Recognition of a CopC Domain by a Nanobody

The site on this bacterial CopC domain-containing protein posed a mixed chemical problem. Aromatic and aliphatic side chains lay among arginines, an aspartate and exposed backbone, so a partner faced nonpolar surface and polar groups side by side. All structures and binding outcomes described here were computed rather than measured.

The target sequence: MTPLKLKRLILFGAVIFMISPSPARGHAFPMRSEPRVGRTIVTSPQKVTIWFDGELEAAFSTIAVYNSSKQRIDKGNGRVNPSDATVLEVEIPPLPAGTYRVHWSVVAKDTHRTEGDFPFTVEGKFP

The starting nanobody: DVQLQASGGGSVQAGGSLRLSCVASQNISRFDSMGWYRQVPGSQRERVALIFGDNTTYAGSVEGRFTISRDNAKNSIYLQMNNLKPEDSAVYYCRAADENEYWGQGTQVTVSS

Predicted starting complex, target first:
């Protein structure tokens, strides 16, 4: 196949490349969170939110929050936001001072699973 | 203000390797995420690799071939790209995010068969 014939095949395949998936379409990447990754906050948050750069499958995407003793402390209502399929959220009760870990596992619309975790710290008031 | 400077692109034969660098003007520990995206003309930017907290995530098409890493002392992230394929040819962009989103200028990677 000469370069010119390959360019013709690429031109016919250009329809495929112009509309075909990029190799990276499989995964939804977490972009930002509230609480921020690894940050110390002074006010106990009401919710943990993670923004992704792609849409999530609600049925297979989960989020949980654990304290430093590895006990789950969120309200059990983790979900993909029904108004924004790129947002994963869970409510949490008022938290005592300490370090917490957010565990998340998501399935993107193309069926690939991505998972991870990150910490945040709630600063306590001292008597 | 945040500035990101991407470099390390170039031309290479299929099967070759390149290492991209992205230097931030600020302490990179401030960001929730930093990563690499790529764009072929006429397409949307696509995900390549990301650091989010202590976790790394890769596009399926580059997993096992590309490695993202971070050097906080140099305010830099890197993308080691091994076993390059023609479909890896694109402009590669560095991205960082906190409350805002920051993009570097691109660096061209061209992989010839």

Residues were numbered sequentially along each chain, not by an antibody scheme. The starting nanobody was the first baseline, and each candidate was made from, and compared with, the baseline then current.

The first candidate combined Phe52Ile and Tyr58Val in CDR2. All told, it was predicted to bind far more weakly. Binder Phe52 had rested against target Pro30, Met31, Arg32, Val37 and Phe118, whereas Tyr58 only grazed target His27 and Phe29. No reliable complex emerged. Loss of the well-surrounded ring seemed the likelier cause, although the swaps were not separated.

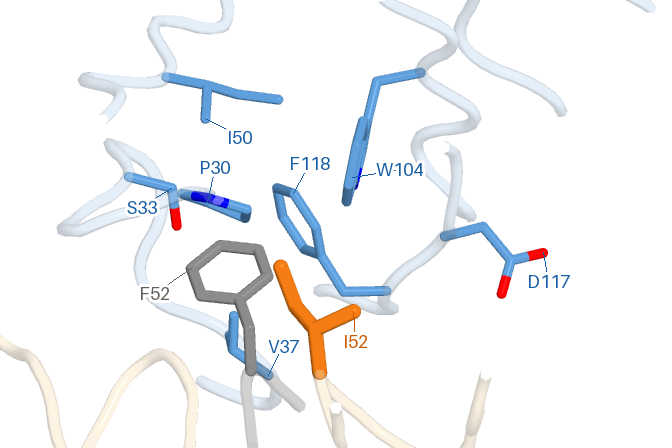
Phe52Ile, with the old side chain gray, the new one orange, and target residues including Pro30, Val37 and Phe118 blue. Throughout, dashed lines are the polar contacts of just the one model drawn; only those that persist from model to model count as bonds in the text.

Gly53Pro, also in CDR2, left the binder about as potent as the baseline in prediction. Proline settled against target Val37, which glycine had only brushed. The pose shifted, bringing binder Phe52 and Asn55 onto target Phe29, while binder Arg47 left that ring and Asp32 lost its hydrogen bond to the target's Val37 backbone. Gains and losses may have cancelled, and the swap was not kept.

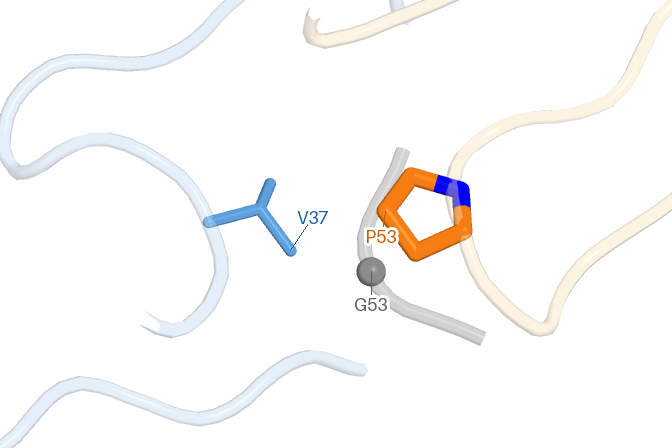
Gly53Pro beside target Val37.

For Ser29Asp with Asp32Val, in CDR1, the computed verdict was much worse binding. Binder Asp32 had formed a salt bridge with target Arg36 and hydrogen bonds to the backbone of target Ser33 and Val37, none of which a valine side chain could supply. Binder Ser29 had scarcely reached target Arg39. The candidate could not be placed with confidence, plausibly for want of Asp32.

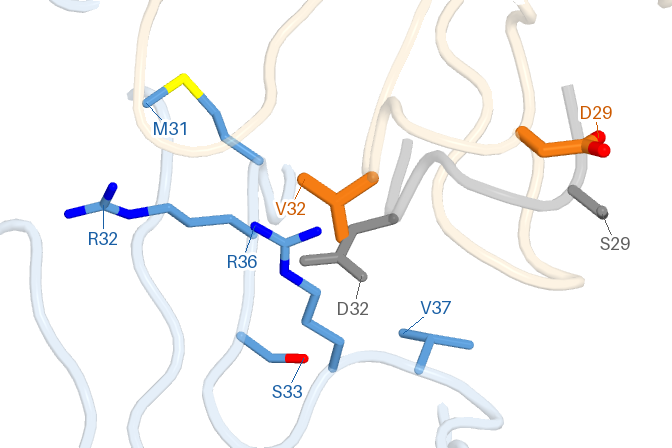
Asp32Val and Ser29Asp with target Arg32, Ser33, Arg36 and Val37.

The Gly53Trp candidate was, all told, predicted to bind far more strongly. Where glycine had hardly met target Val37, the indole lay across target Val37, Gly38, Phe118 and Pro119. Covering this largely nonpolar patch apparently outweighed the loss of the hydrogen bond from binder Asp32 to the target's Val37 backbone. This candidate became the baseline.

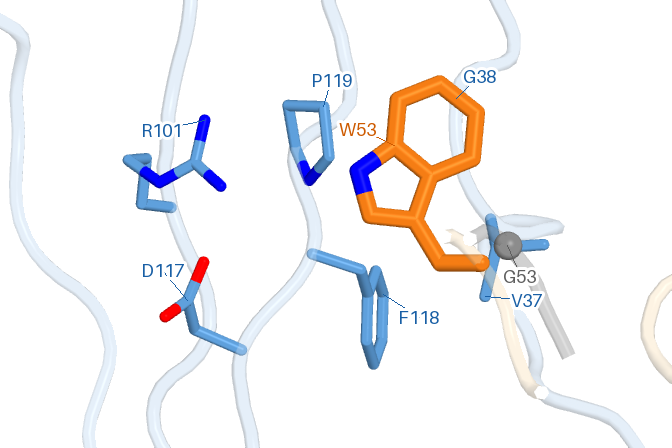
Gly53Trp with target Val37, Gly38, Phe118 and Pro119.

Phe52Ser was expected to render the binder far less potent. In the baseline, the ring touched target Pro30, Met31, Arg32, Val37, Trp104 and Phe118; with serine, no dependable pose was found. This lone swap suggested that a small polar group could not replace the ring in that mostly hydrophobic setting.

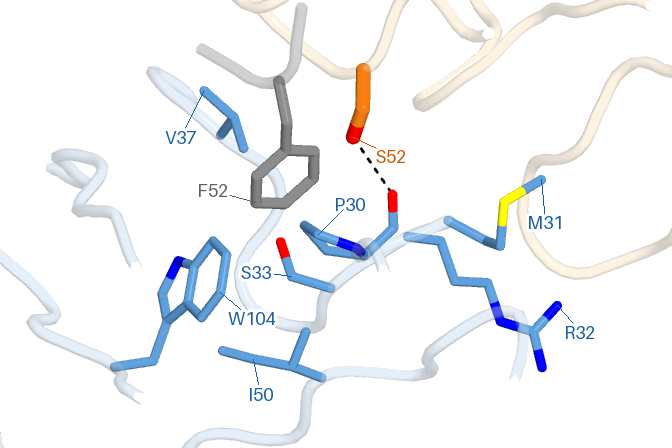
Phe52Ser among target Pro30, Met31, Arg32, Val37 and Trp104.

With Asp32Leu and Ser33Leu in CDR1 and Arg95Ser in CDR3, predicted binding was much worse. Binder Asp32 had paired with target Arg36, while binder Ser33 and Arg95 had leaned on target Met31, the serine also bonding to its backbone. No trustworthy pose remained from which to apportion the damage.

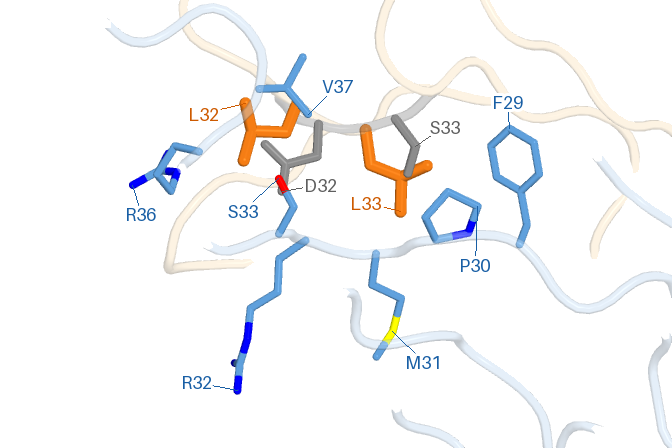
Asp32Leu and Ser33Leu near target Met31, Arg32, Arg36 and Val37.

Taken together, Ser33Arg and Thr57Phe were predicted to strengthen binding. In CDR2, Phe57 kept threonine's contacts with target Phe29 and Thr114 and added target Pro30 and Trp104. Binder Arg33 preserved the packing and backbone bond at target Met31, but approached the like charge of target Arg32. The pose shifted, costing binder Asp32 its contacts with target Arg32 and Ser33, and binder Tyr37 its hydrogen bond to target Asp53. Aromatic packing may have repaid these losses, though neither swap was isolated. Both entered the baseline.

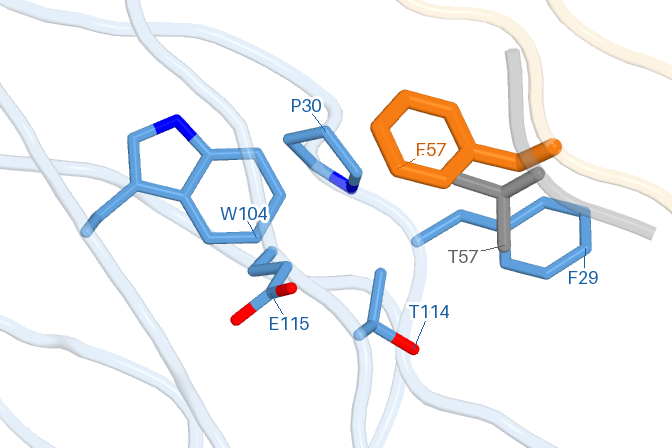
Thr57Phe with target Phe29, Pro30, Trp104 and Thr114.

The reversions Arg33Ser and Trp53Gly rendered the modelled binder far less potent. Serine held target Met31 much as arginine had, but glycine gave up target Gly38, Phe118 and Pro119 and only skimmed Val37. Binder Asp32 regained hydrogen bonds to the target backbone in the shifted pose, apparently too little to compensate for the missing indole.

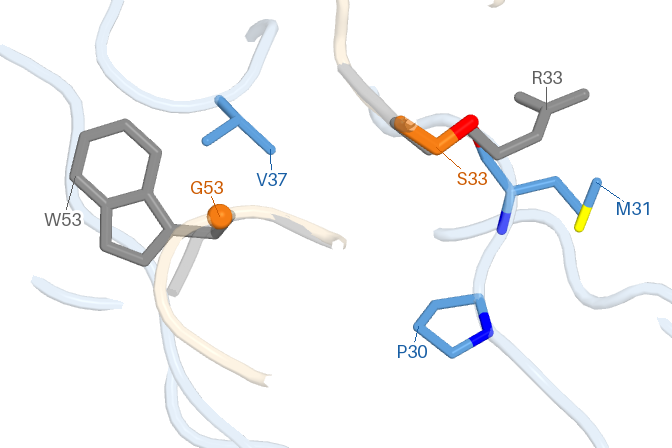
Trp53Gly and Arg33Ser near target Pro30, Met31 and Val37, with the old binder laid onto the new pose.

For Arg33Met with Asn55Leu, the prediction was worse binding. Methionine still lay against target Met31, and leucine, in CDR2, against target Gly116, but the hydrogen bonds to the backbone of target Met31 and Asp117 disappeared. That loss offered a reasonable explanation, even though CDR1 gained other contacts as the pose moved.

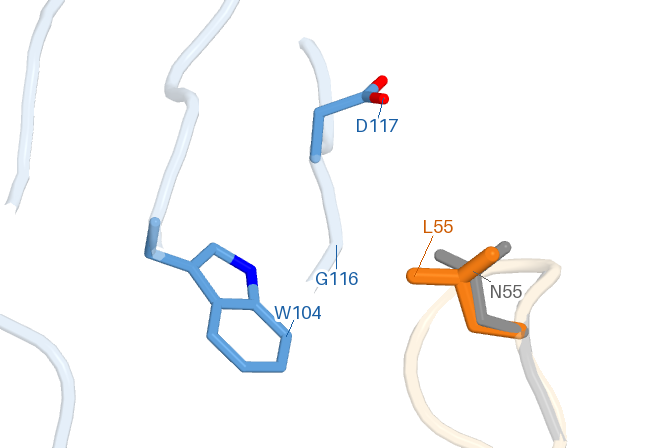
Asn55Leu near target Trp104, Gly116 and Asp117, with the old binder laid onto the new pose.

Overall, the candidate bearing Asp32Asn and Arg33Lys was computed to bind far more weakly. Binder Asp32 had bridged target Arg36 and Arg39, whereas the neutral amide merely touched target Val37. Lysine stayed on target Met31 without bonding to its backbone. Both swaps were conservative in shape, so charge and hydrogen-bond geometry probably mattered.

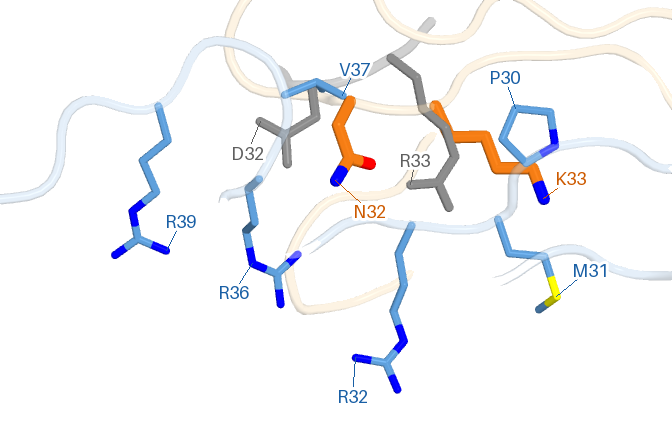
Asp32Asn and Arg33Lys with target Met31, Arg36, Val37 and Arg39.

Asn55Leu with Phe57Tyr was expected to make the binder less potent. Leucine left target Gly116 and the Asp117 backbone for target Phe29 and Trp104. Tyrosine met target His27 and Phe29 but relinquished Pro30, Trp104 and Thr114, and binder Arg33 moved its backbone bond from target Met31 to Phe29. Since Asn55Leu had appeared in an earlier setback, the added hydroxyl could not be blamed alone.

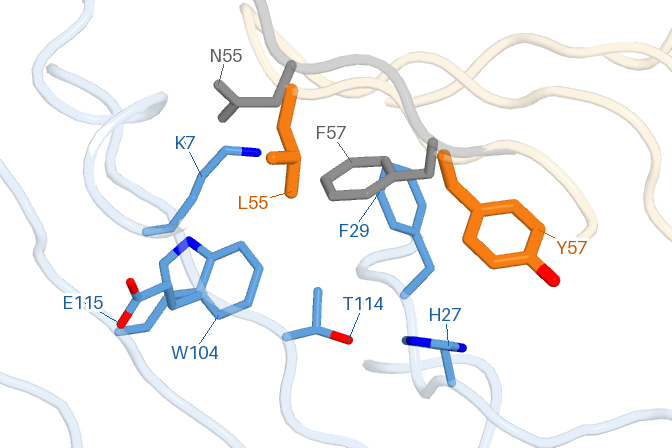
Phe57Tyr and Asn55Leu near target His27, Phe29, Trp104 and Thr114, with the old binder laid onto the new pose.

Phe52Ser, Phe57Lys and Arg95Tyr together gave much worse predicted binding. In a shifted pose, serine touched only target Phe29, and tyrosine lost the arginine's faint contact with target Met31. Lysine bonded to the target's His27 backbone and paired with target Asp53, but abandoned Pro30, Trp104 and Thr114. The new polar contacts seemed a poor substitute for the aromatic packing.

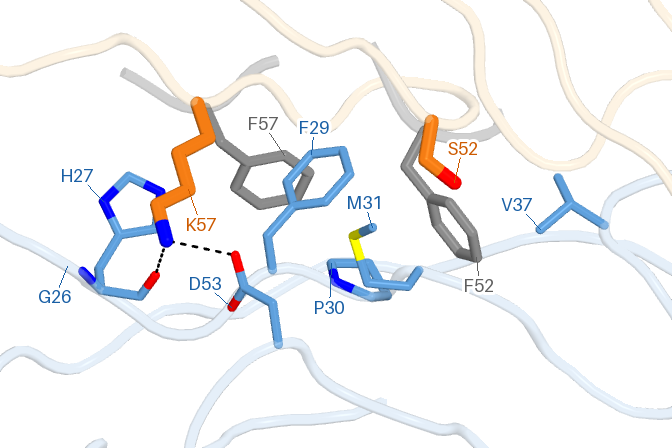
Phe57Lys and Phe52Ser with target His27, Phe29, Pro30 and Asp53.

All told, Asp32Ser with Tyr58Trp was predicted to weaken binding greatly. Serine only grazed target Arg36 and Val37, forfeiting the salt bridges, while tryptophan remained as marginal as tyrosine near target Phe29. The pose moved, and binder Arg33 lost its bond to the target's Met31 backbone. Suspicion again fell on the missing carboxylate.

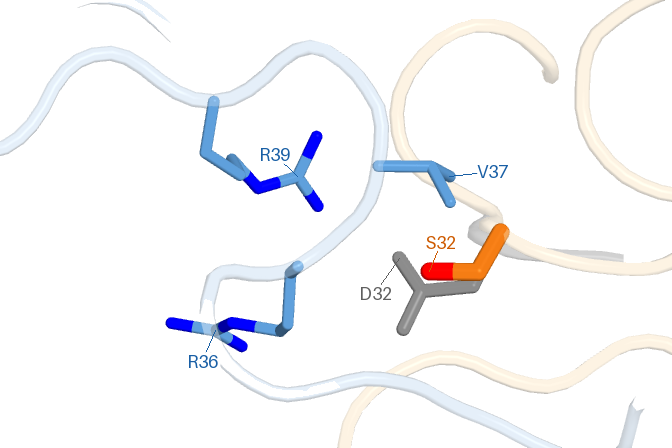
Asp32Ser with target Arg36, Val37 and Arg39.

Asp98Gly, in CDR3, left the modelled binder about equally potent. Both residues barely reached target Arg36, suggesting that an acid merely near an arginine contributed little. The baseline was retained.

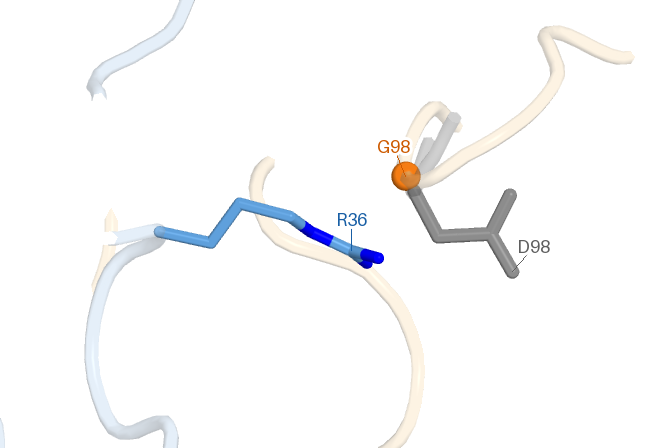
Asp98Gly near target Arg36.

With Phe52Thr and Trp53Ile, computed binding was much worse. Between them, the two CDR2 rings had covered target Pro30, Arg32, Val37, Gly38, Phe118 and Pro119. The smaller, branched replacements yielded no credible complex, presumably because they could not fill the same space.

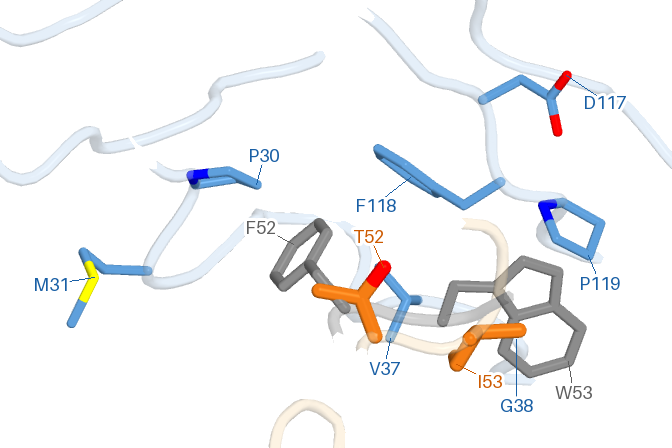
Phe52Thr and Trp53Ile near target Pro30, Val37, Phe118 and Pro119, with the candidate laid onto the baseline's pose.

On the whole, the Glu99Gln candidate was predicted to bind about as strongly as the baseline. The CDR3 glutamate had lain against target Arg36 in a salt bridge, whereas glutamine hardly touched it. That ion pair appeared dispensable, perhaps because binder Asp32 already engaged the same arginine. The swap was not carried forward.

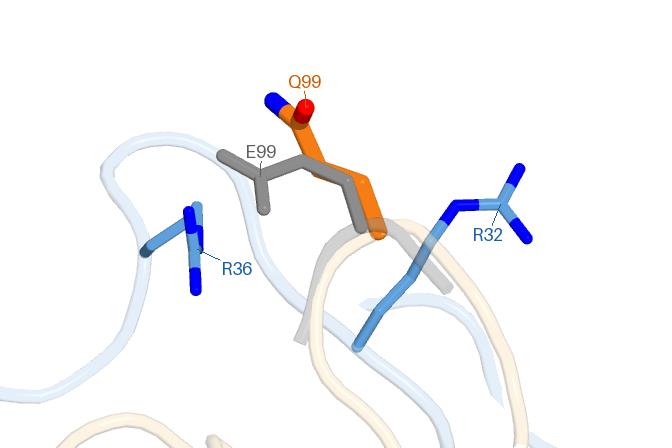
Glu99Gln near target Arg32 and Arg36.

Leu50Glu, in CDR2, was expected to render the binder less potent. Leucine had rested on target Phe29 and Pro30. Glutamate kept only the first of these contacts and brought its negative charge close to target Asp53, so repulsion at a formerly nonpolar position was a likely cause.

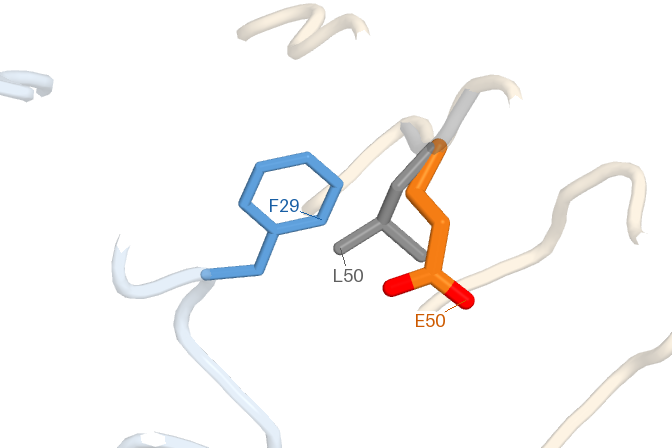
Leu50Glu beside target Phe29, with the old binder laid onto the new pose.

For Arg30Asp, Leu50Val and Ala97Leu, one in each CDR, the prediction was better binding. Binder Asp30 kept the hydrogen bond from its backbone to target Arg39 and added one to target Arg36, and an acid may have suited these cations better than another arginine. Valine retained target Phe29 but not Pro30, while leucine reached target Met31 from a position where alanine had made no lasting contact. Elsewhere, the binder's Ser29 backbone bonded to target Arg39, binder Asp32 traded packing against target Val37 for Arg32, binder Arg33 moved its backbone bond from target Met31 to Pro30, and binder Glu99 lost its salt bridge. No single swap could be credited, and all three were kept.

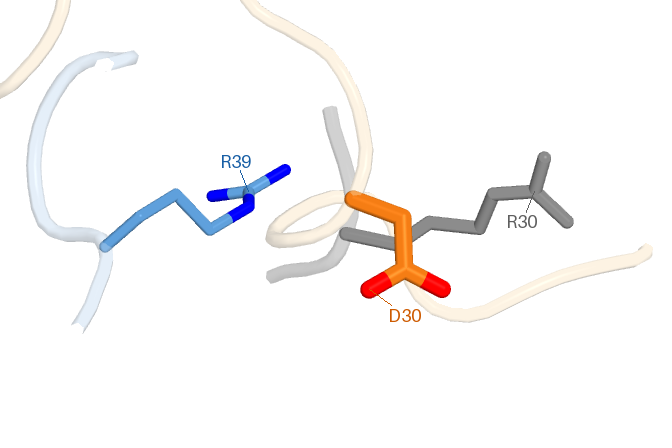
Arg30Asp beside target Arg39.

This candidate was the best overall. It carried Arg30Asp, Ser33Arg, Leu50Val, Gly53Trp, Thr57Phe and Ala97Leu, and was predicted to bind far better than the starting nanobody, through a confidently modelled interface.

The final nanobody: DVQLQASGGGSVQAGGSLRLSCVASQNISDFDRMGWYRQVPGSQRERVAVIFWDNTFYAGSVEGRFTISRDNAKNSIYLQMNNLKPEDSAVYYCRALDENEYWGQGTQVTVSS

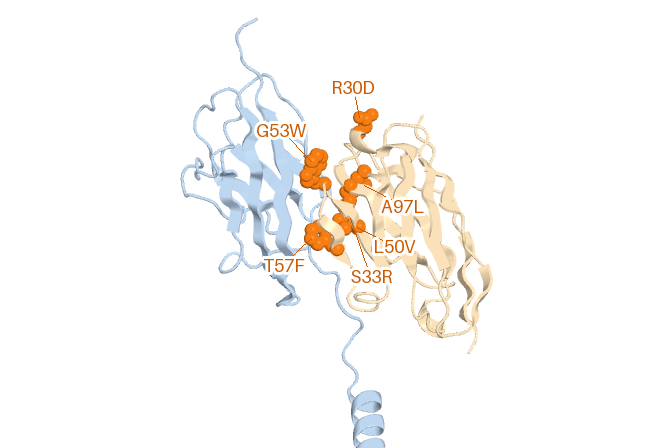
The whole final complex, with the target pale blue, the binder pale orange, and the side chains that differ from the start as orange spheres.

The predictions favored a binder with an aromatic core in CDR2. Phe52 sat among target Pro30, Met31, Arg32, Val37 and Phe118, Trp53 covered target Val37, Gly38, Phe118 and Pro119, and Phe57 lay on target Phe29, Pro30, Trp104 and Thr114. Single swaps supported the first two rings, whereas the third was only ever changed in company. Aliphatic side chains at binder positions 50 and 97 extended the nonpolar contact over target Phe29 and Met31.

Around that core, the predictions favored well-placed polar groups, above all a carboxylate at binder position 32 facing target Arg36. In the final model, binder Arg33 and Asn55 bonded to the target backbone, binder Arg33 and the unaltered framework Arg47 paired with target Asp53, and the CDR1 backbone engaged target Arg36 and Arg39. The acids at binder positions 98 and 99 each appeared optional. The changes to avoid, by these predictions, were replacing the rings at positions 52 and 53 with smaller side chains, placing an acid at position 50 and, on the evidence of combined swaps, removing the charge at position 32 or the hydrogen bonds at positions 33 and 55.